The target is a porin family protein from Rhodobacterales.

Target sequence: MQRLLIALTATAAMALPAAAEVELSFYTGVQEVFSSHVRGEDSNGDDFDFLADWEGKSFEMPPHWGVRATWWRSERLGFGVEFEHTKAYASDATREEFGFDTLEFTDGLNSLTANVFYRWPGIWAEGKITPYVGAGVGLAIPHVEVTRTGSDDETFEYQLAGPSAMIAAGVSYALNEKWALFGEYKSTFSMVSTDLDGGGNLDSNMSTWGINLGVSYSF

Starting minibinder sequence: MSEKALKAAREFKAAVLKAAKKGPDGITEEDVEEAMEKFLKLYSQYAKEGNEDPNDFMTDVMNVLLQ

Modelled complex:
């Protein structure tokens, strides 16, 4: 893991500005996963390299969700941390064609990011609507669920897989001084590098996109 | 990436590192605006070169940032 990425994530997570507005956010929504190459080696030493089609299955349990804390250091500029749970299932056709009984990250293609947000407070709807953009970097923490067809070796565990990044753009609607609703487009990128039980590895650089709807509370 | 896109990626990296060295208490709105401008310039150059795959773009950008 690059020292820059680890240092940025750790610094943001531990540095809390004094006397700043703090906004806690919780969201759910719908998400999709772009097709991506999956590369690796199974426990028998056989290489694989293929384009996987992924499904988000946004209307099946468990849900996509996330939590975010943002310290607004000024009217426009905030810093924070975010944990996001997304899901990726290799399509049935992908699994059948390339020899996987299970290939998914359903207890999450999770990420933990340190974020910067920039907003335009109350510029719409008589001060009630605040557009914003944000970006973050951090770590992918997938729940790796991989079984090759015909193998007794099953990977079913959380791993620290690699760097992750996100971008977001949205609008916040103030209900009052403390509560707001928000809608947000968010896209993520994760360099997923995993180990397989029994030997071998599985890597994929994975991108998602989604629409988040949520609620925030400001202190 | 082309040499033009690599130059844009290095400029983006430089803007990010300049801001990061200041820490959360020292980063200015101007630092963030500069980084956003450099990112958009990078994306624009990358897209002009004909590759619109978000995985490829982000892989290339992250490899530059992690060097």
């Amino acid at each position: 893991m690059q020292r820059l990425l680890i240092a940025l994530t750790a610094t943001a997570a531990m540095a809390l500005p004094a006397a700043a507005e703090v906004e806690l956010s919780f969201y759910t929504g719908v998400q999709e996963v772009f097709s991506s190459h999956v590369r690796g080696e199974d426990s028998n030493g056989d290489d694989f390299d293929f384009l996987a089609d992924w499904e988000g299955k946004s209307f099946e349990m468990p849900p996509h969700w996330g939590v975010r804390a943002t310290w607004w250091r000024s009217e426009r500029l905030g810093f924070g941390v975010e944990f996001e749970h997304t899901k990726a299932y290799a399509s049935d056709a992908t699994r059948e064609e390339f020899g996987f009984d299970t290939l998914e990250f359903t207890d999450g293609l999770n990420s933990l990011t340190a974020n910067v947000f920039y907003r335009w407070p109350g510029i719409w709807a008589e001060g009630k609507i605040t557009p914003y953009v944000g970006a973050g970097v951090g770590l992918a923490i997938p729940h790796v669920e991989v079984t090759r067809t015909g193998s007794d070796d099953e990977t079913f565990e959380y791993q620290l897989a690699g760097p992750s990044a996100m971008i977001a753009a949205g609008v916040s609607y103030a209900l009052n001084e403390k509560w707001a609703l928000f809608g947000e487009y968010k896209s993520t990128f994760s360099m997923v590098s995993t180990d397989l039980d029994g030997g071998g590895n599985l890597d994929s650089n994975m991108s998602t996109w989604g629409i988040n709807l949520g609620v925030s509370y400001s202190f | 990436m082309s040499e033009k896109a690599l130059k844009a990626a290095r400029e983006f990296k430089a803007a990010v590192l300049k801001a990061a060295k200041k820490g959360p208490d020292g980063i200015t709105e101007e630092d963030v605006e500069e980084a956003m401008e450099k990112f958009l310039k990078l994306y624009s150059q990358y897209a002009k070169e004909g590759n619109e795959d978000p995985n490829d773009f982000m892989t290339d950008v992250m490899n530059v940032l992690l060097q």

All structures and outcomes here are computed predictions rather than measurements, and real binding may differ.

## Position 62

What happens when Met62Phe puts an aromatic ring on the binder's third helix? The variant ranks worse than the starting design. Met62 rests against target Pro163 and Phe189, but with phenylalanine there the binder cannot be placed reliably. A flexible methionine may fit between those two rings more easily than a rigid side chain does. The starting design remains the running best.

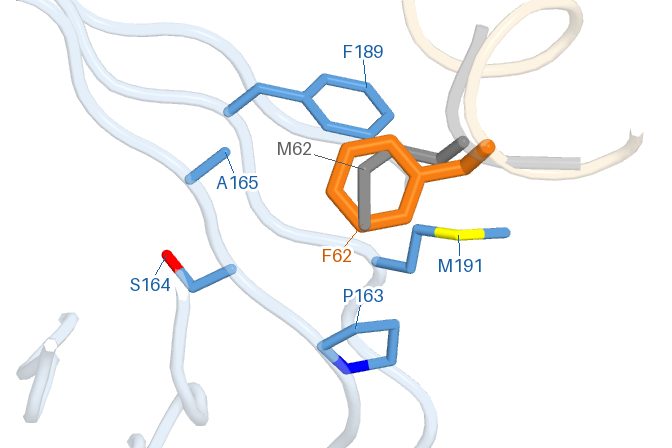
Met62Phe is shown near target Pro163, Phe189 and Met191, with the old side chain gray, the new one orange and the target's residues blue. Throughout, dashed lines are the polar contacts of just the one model drawn; the text goes by what most predictions agree on, which may be fewer bonds.

## Positions 28 and 55

How does the binder respond to two smaller side chains, Thr28Ala/Asn55Ser? The modelled interaction gets far weaker. Loop residue Thr28 only grazes target Arg73 and Leu77, whereas Asn55, on the third helix, hydrogen bonds to target Ser207 and to the backbone of Ser35 and Ser207. The variant has no dependable pose. Serine may be too short to make those bonds, though the two replacements cannot be judged separately. Neither is kept.

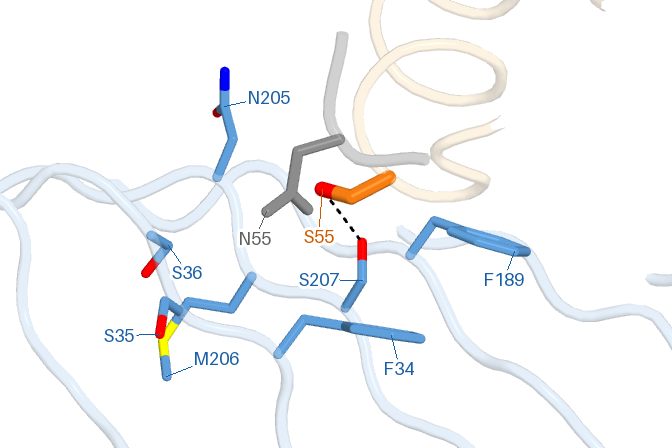
Asn55Ser is shown among target Phe34, Ser35, Asn205 and Ser207.

## Position 27

What does Ile27Met do in the loop before the binder's second helix? It gives a better predicted binder. Like isoleucine, methionine lies against target Phe79 and hydrogen bonds through its backbone to target Arg73. The difference appears nearby, where binder Pro24 now also meets Phe79. An unbranched side chain may let the loop settle more snugly on that ring. Met27 joins the running best.

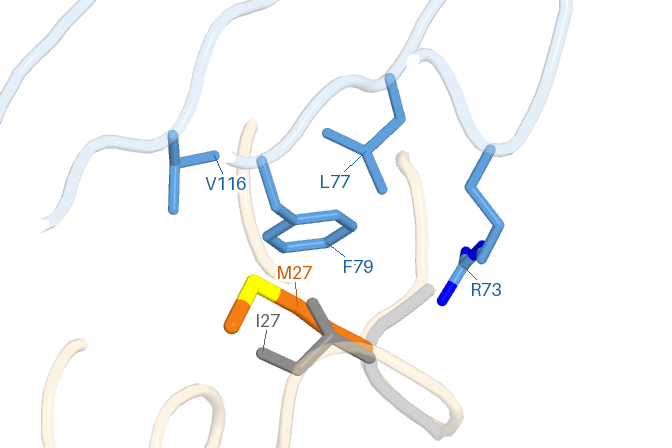
Ile27Met is shown with target Arg73, Leu77, Phe79 and Val116.

## Positions 32 and 58

Does extra hydrophobic bulk help or hurt in Val32Leu/Met58Phe? This variant ranks far worse and is dropped. In the running best, Val32 on the second helix nestles against target Leu77, Val116 and Tyr118, while Met58 on the third leans on target Phe189. With both replaced, the binder's placement becomes uncertain. Crowding at either site is a plausible cause.

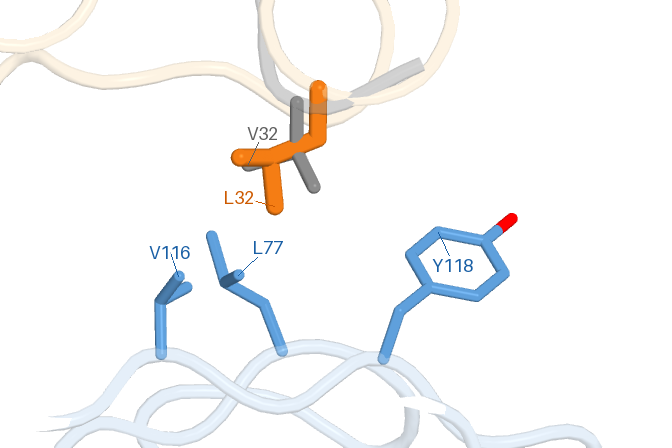
Val32Leu is shown beside target Leu77, Val116 and Tyr118.

## Positions 29 and 54

What follows when Glu29Gln/Pro54Ser removes a charge and a proline? The result is a far poorer predicted binder. Glu29, on the second helix, lies against target Arg76 and Tyr118, and Pro54, on the third, meets target Phe34. No trustworthy pose emerges for the variant. The negative charge may suit the neighbouring arginine, or serine may offer the phenylalanine too little surface. Both replacements are discarded.

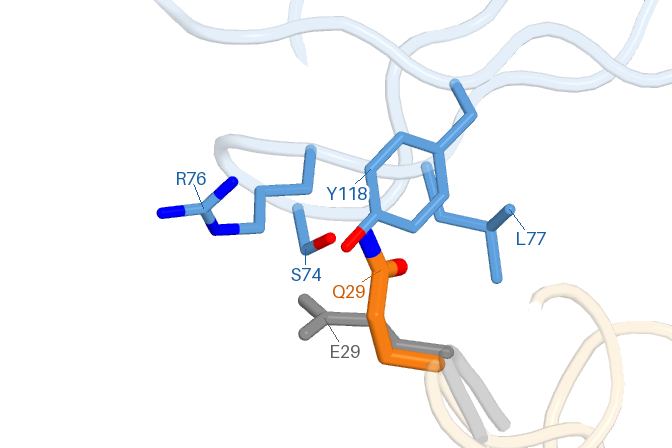
Glu29Gln is shown near target Ser74, Arg76 and Tyr118, with the variant laid onto the earlier design's pose.

## Position 55

How does Asn55Leu fare, exchanging an amide for a hydrocarbon of similar shape? It ranks far worse, so Asn55 stays. Leucine's side chain cannot reproduce the hydrogen bonds to target Ser35 and Ser207, and the binder finds no convincing position. Because this replacement comes alone, it is more direct evidence that the site favors a polar group.

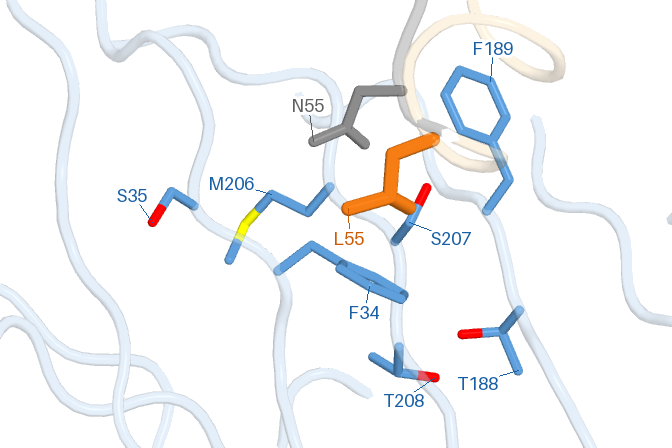
Asn55Leu is shown near target Ser35, Phe189 and Ser207, with the variant superimposed on the earlier design's pose.

## Positions 24 and 54

What if both prolines go, in Pro24Ile/Pro54Gln? The modelled interaction gets stronger, and both replacements enter the running best. In the loop, Ile24 keeps the contact with target Phe79 and the backbone hydrogen bond to Arg73, and also reaches target Trp71. Gln54 still meets target Phe34, so that contact does not require proline.

The third helix adjusts too. Binder Asn55 trades its bonds to the backbone of target Ser35 and Ser207 for one to the backbone of Asn205, and presses against Ser207. Binder Thr59 loses its hydrogen bond to target Asn205 but gains contact with Phe189. Covering the tryptophan with a hydrophobic side chain could explain the gain, although neither replacement is tested alone.

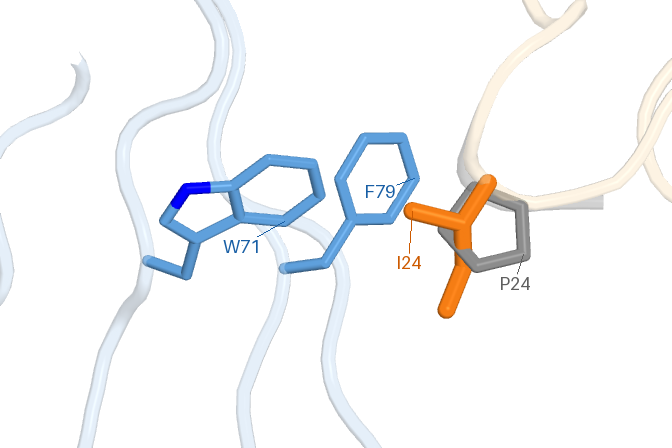
Pro24Ile is shown with target Trp71 and Phe79.

## Position 66

What is the effect of Leu66Ala, near the end of the binder's third helix? The variant is a poorer predicted binder, and Leu66 is retained. Leucine only brushes target Pro163 and Met191, and alanine makes no lasting contact. Binder Asn55 and Thr59 recover their earlier hydrogen bonds but lose their close fit against target Ser207 and Phe189, respectively. Even a light contact may therefore help set how the helix lies.

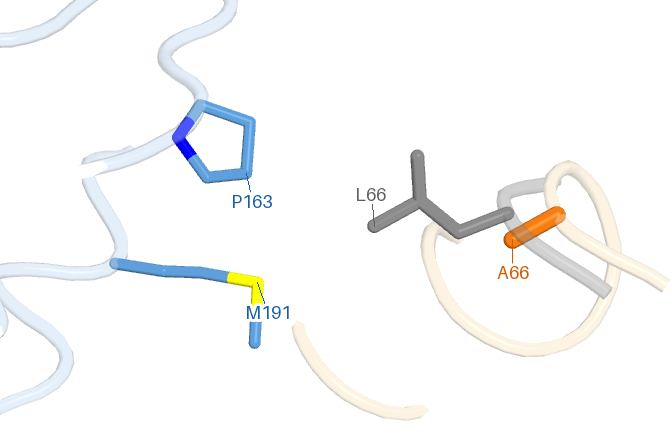
Leu66Ala is shown near target Pro163 and Met191.

## Position 52

How does Glu52Phe play out in the loop before the third helix? It ranks better and is carried forward. Neither glutamate nor phenylalanine touches the target consistently, although binder Gln54 gains a hydrogen bond to target Ser187. The effect may be indirect, since the contacts at position 52 do not explain it.

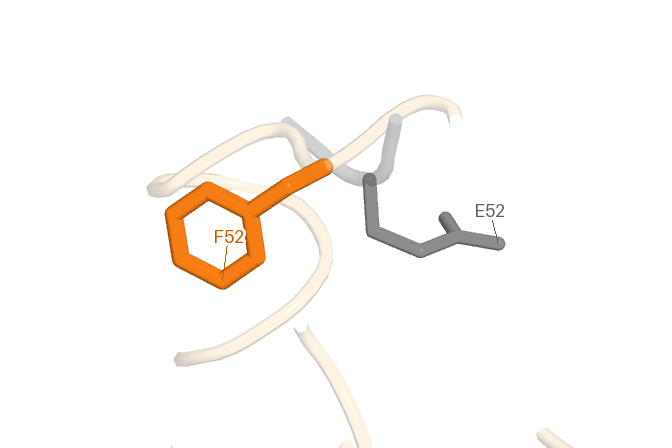
Glu52Phe is shown with no target residue close enough to be drawn.

## Positions 25 and 39

What comes of pairing a loop replacement with one on the second helix, Asp25Leu/Phe39Tyr? A better predicted binder results, and it becomes the running best. Leu25 preserves the backbone hydrogen bond to target Arg73 and adds contact with target Trp71, against which binder Ile24 also settles. Tyr39 rests on target Ile167, which phenylalanine only skimmed.

Meanwhile, hydrogen bonds from binder Glu29 to target Ser74 and from binder Gln54 to target Ser187 disappear. The added nonpolar contact seems to outweigh them, but each replacement's share is unknown.

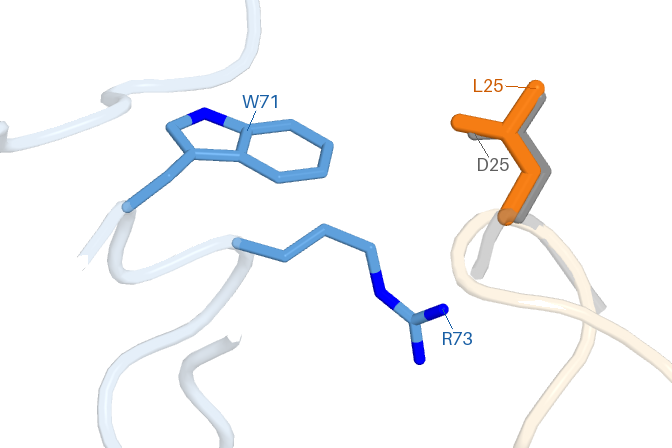
Asp25Leu is shown beside target Trp71 and Arg73.

## Positions 32 and 63

Where does Val32Met/Asn63Phe leave the design? The modelled interaction becomes much weaker, and the running best stands. Met32 still touches target Leu77 and Val116 but loses valine's contact with Tyr118. On the third helix, Asn63 lightly touches target Met191, while Phe63 finds no regular partner. Both variants that enlarge Val32 suggest a preference for a compact side chain, though each carries a second replacement that could be responsible.

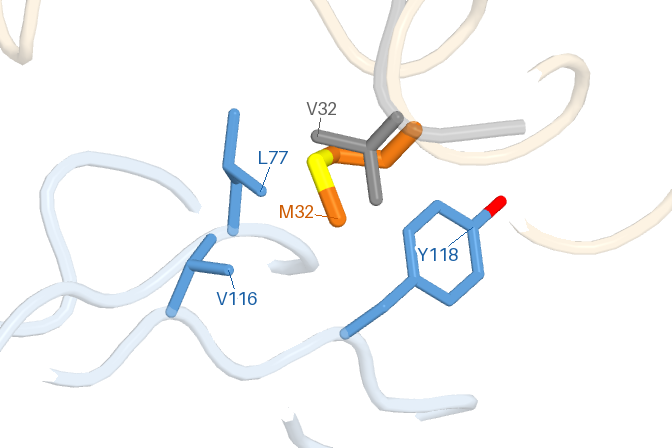
Val32Met is shown with target Leu77, Val116 and Tyr118.

## Position 27 revisited

Now that its loop neighbours have changed, what does the reversal Met27Ile do? It ranks far worse. Met27 contacts target Phe79 and Val116 and makes a backbone hydrogen bond to Arg73. Isoleucine holds none of these steadily, and binder Ile24 loses target Trp71. Since isoleucine does reach Arg73 and Phe79 in the starting design, the altered loop may depend more on methionine's flexibility. Met27 stays.

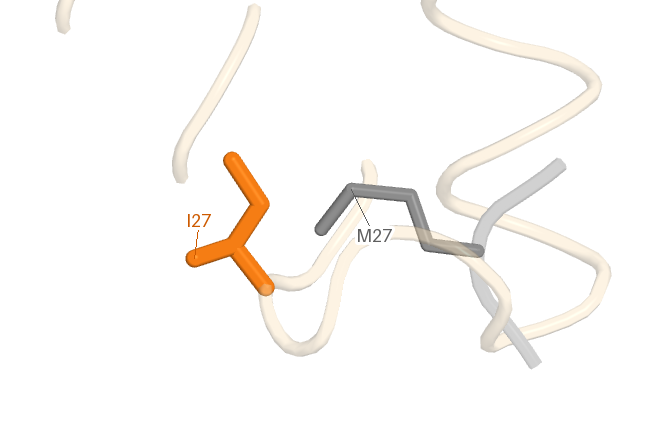
Met27Ile is shown with the old binder laid onto the new pose and no target residue near enough to be drawn.

## Positions 26 and 66

How does Gly26Ala/Leu66Tyr compare with the running best? It is a poorer predicted binder and is set aside. In the loop, alanine grazes target Arg73 just as glycine does. At position 66, a faint contact with target Met191 gives way to a faint one with Pro163. These small shifts do not explain the outcome.

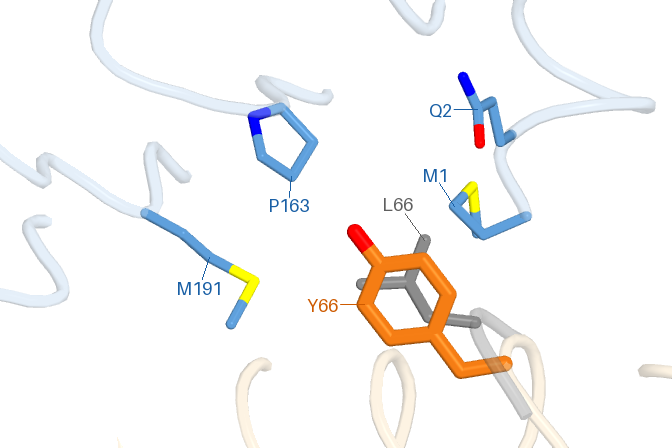
Leu66Tyr is shown with target Met1, Gln2, Pro163 and Met191.

## Position 59

What happens when Thr59Asn swaps one polar residue for another on the third helix? The ranking is about the same. In the running best, Thr59 touches target Phe189 and once again hydrogen bonds to Asn205, and asparagine does both jobs. Binder Gln54 gains a bond to target Ser187 and binder Leu66 settles against target Met191, without clear benefit. The running best keeps threonine.

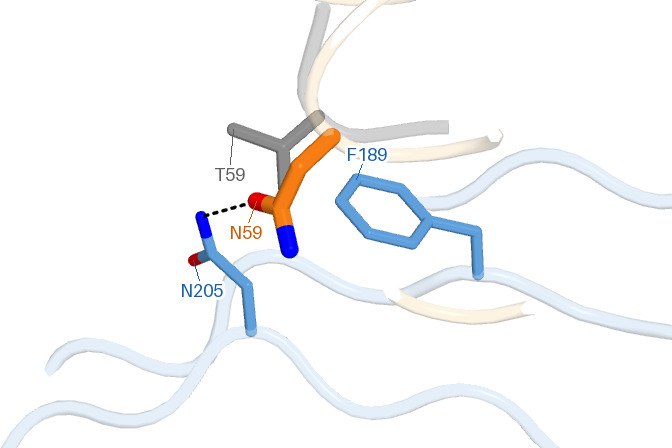
Thr59Asn is shown beside target Phe189 and Asn205.

## Positions 24 and 33

What if Ile24Glu/Glu33Trp adds a charge to the loop and removes one from the second helix? The modelled interaction gets weaker, and neither replacement is kept. Glu24 retains the contacts with target Arg73 and Phe79, but both it and binder Leu25 lose target Trp71. Trp33 lies against target Tyr118 and Trp120, giving up glutamate's hydrogen bond to Tyr118. That tyrosine also gains contact with binder Glu29 and loses binder Met36. The cost could come from uncovering Trp71, from losing the hydrogen bond, or from both.

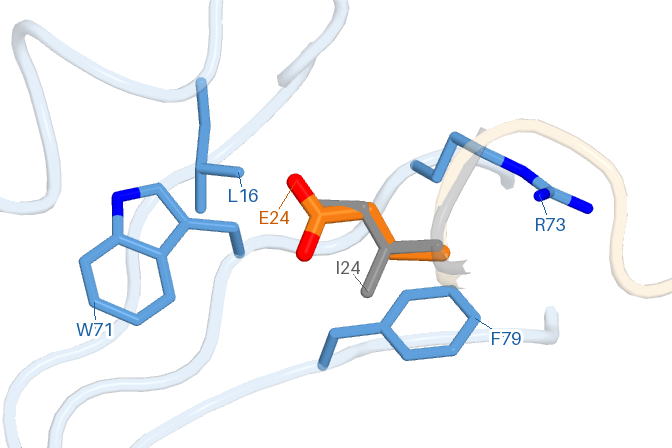
Ile24Glu is shown near target Trp71, Arg73 and Phe79.

## The resulting design

The overall best carries Pro24Ile/Asp25Leu/Ile27Met/Phe39Tyr/Glu52Phe/Pro54Gln. It ranks far better than the starting design, and its interface is predicted with confidence.

Its sequence is: MSEKALKAAREFKAAVLKAAKKGILGMTEEDVEEAMEKYLKLYSQYAKEGNFDQNDFMTDVMNVLLQ

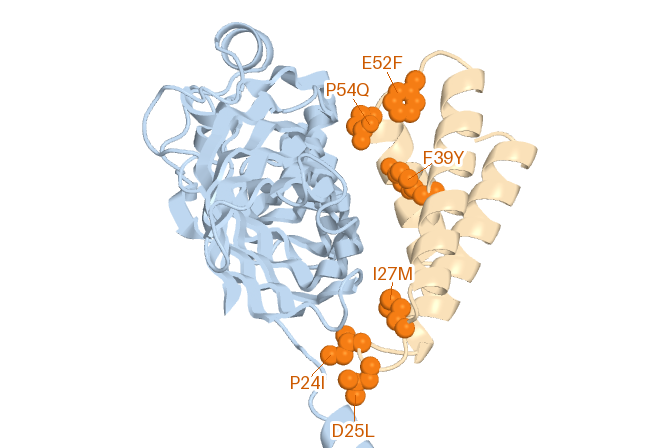
The whole final complex is shown with the target pale blue, the binder pale orange and the side chains that differ from the start as orange spheres.

So what does this target want from a binder? The predictions favor a loop that lays hydrophobic side chains over target Trp71, Phe79 and Val116 while its backbone hydrogen bonds to Arg73. Binder Ile24, Leu25 and Met27 fill that role, with the clearest evidence for methionine. On the second helix, they favor compact Val32 against target Leu77, Val116 and Tyr118, supported by binder Glu29 beside target Arg76, binder Glu33 and Met36 on Tyr118, and binder Tyr39 on target Ile167.

On the third helix, the predictions favor an amide at position 55 to bond with target Ser35 and Ser207, and methionines at 58 and 62 against target Phe189. Position 59 accepts threonine or asparagine as a partner for target Asn205, and binder Gln54 covers target Phe34. Binder Phe52 and Leu66 are favored despite little or no direct contact.

The replacements to avoid, by these predictions, are isoleucine at 27, leucine at 55, phenylalanine at 62 and alanine at 66. Paired replacements also caution, less certainly, against extra bulk at 32 or 58, a negative charge at 24, and the loss of glutamate at 29 or 33.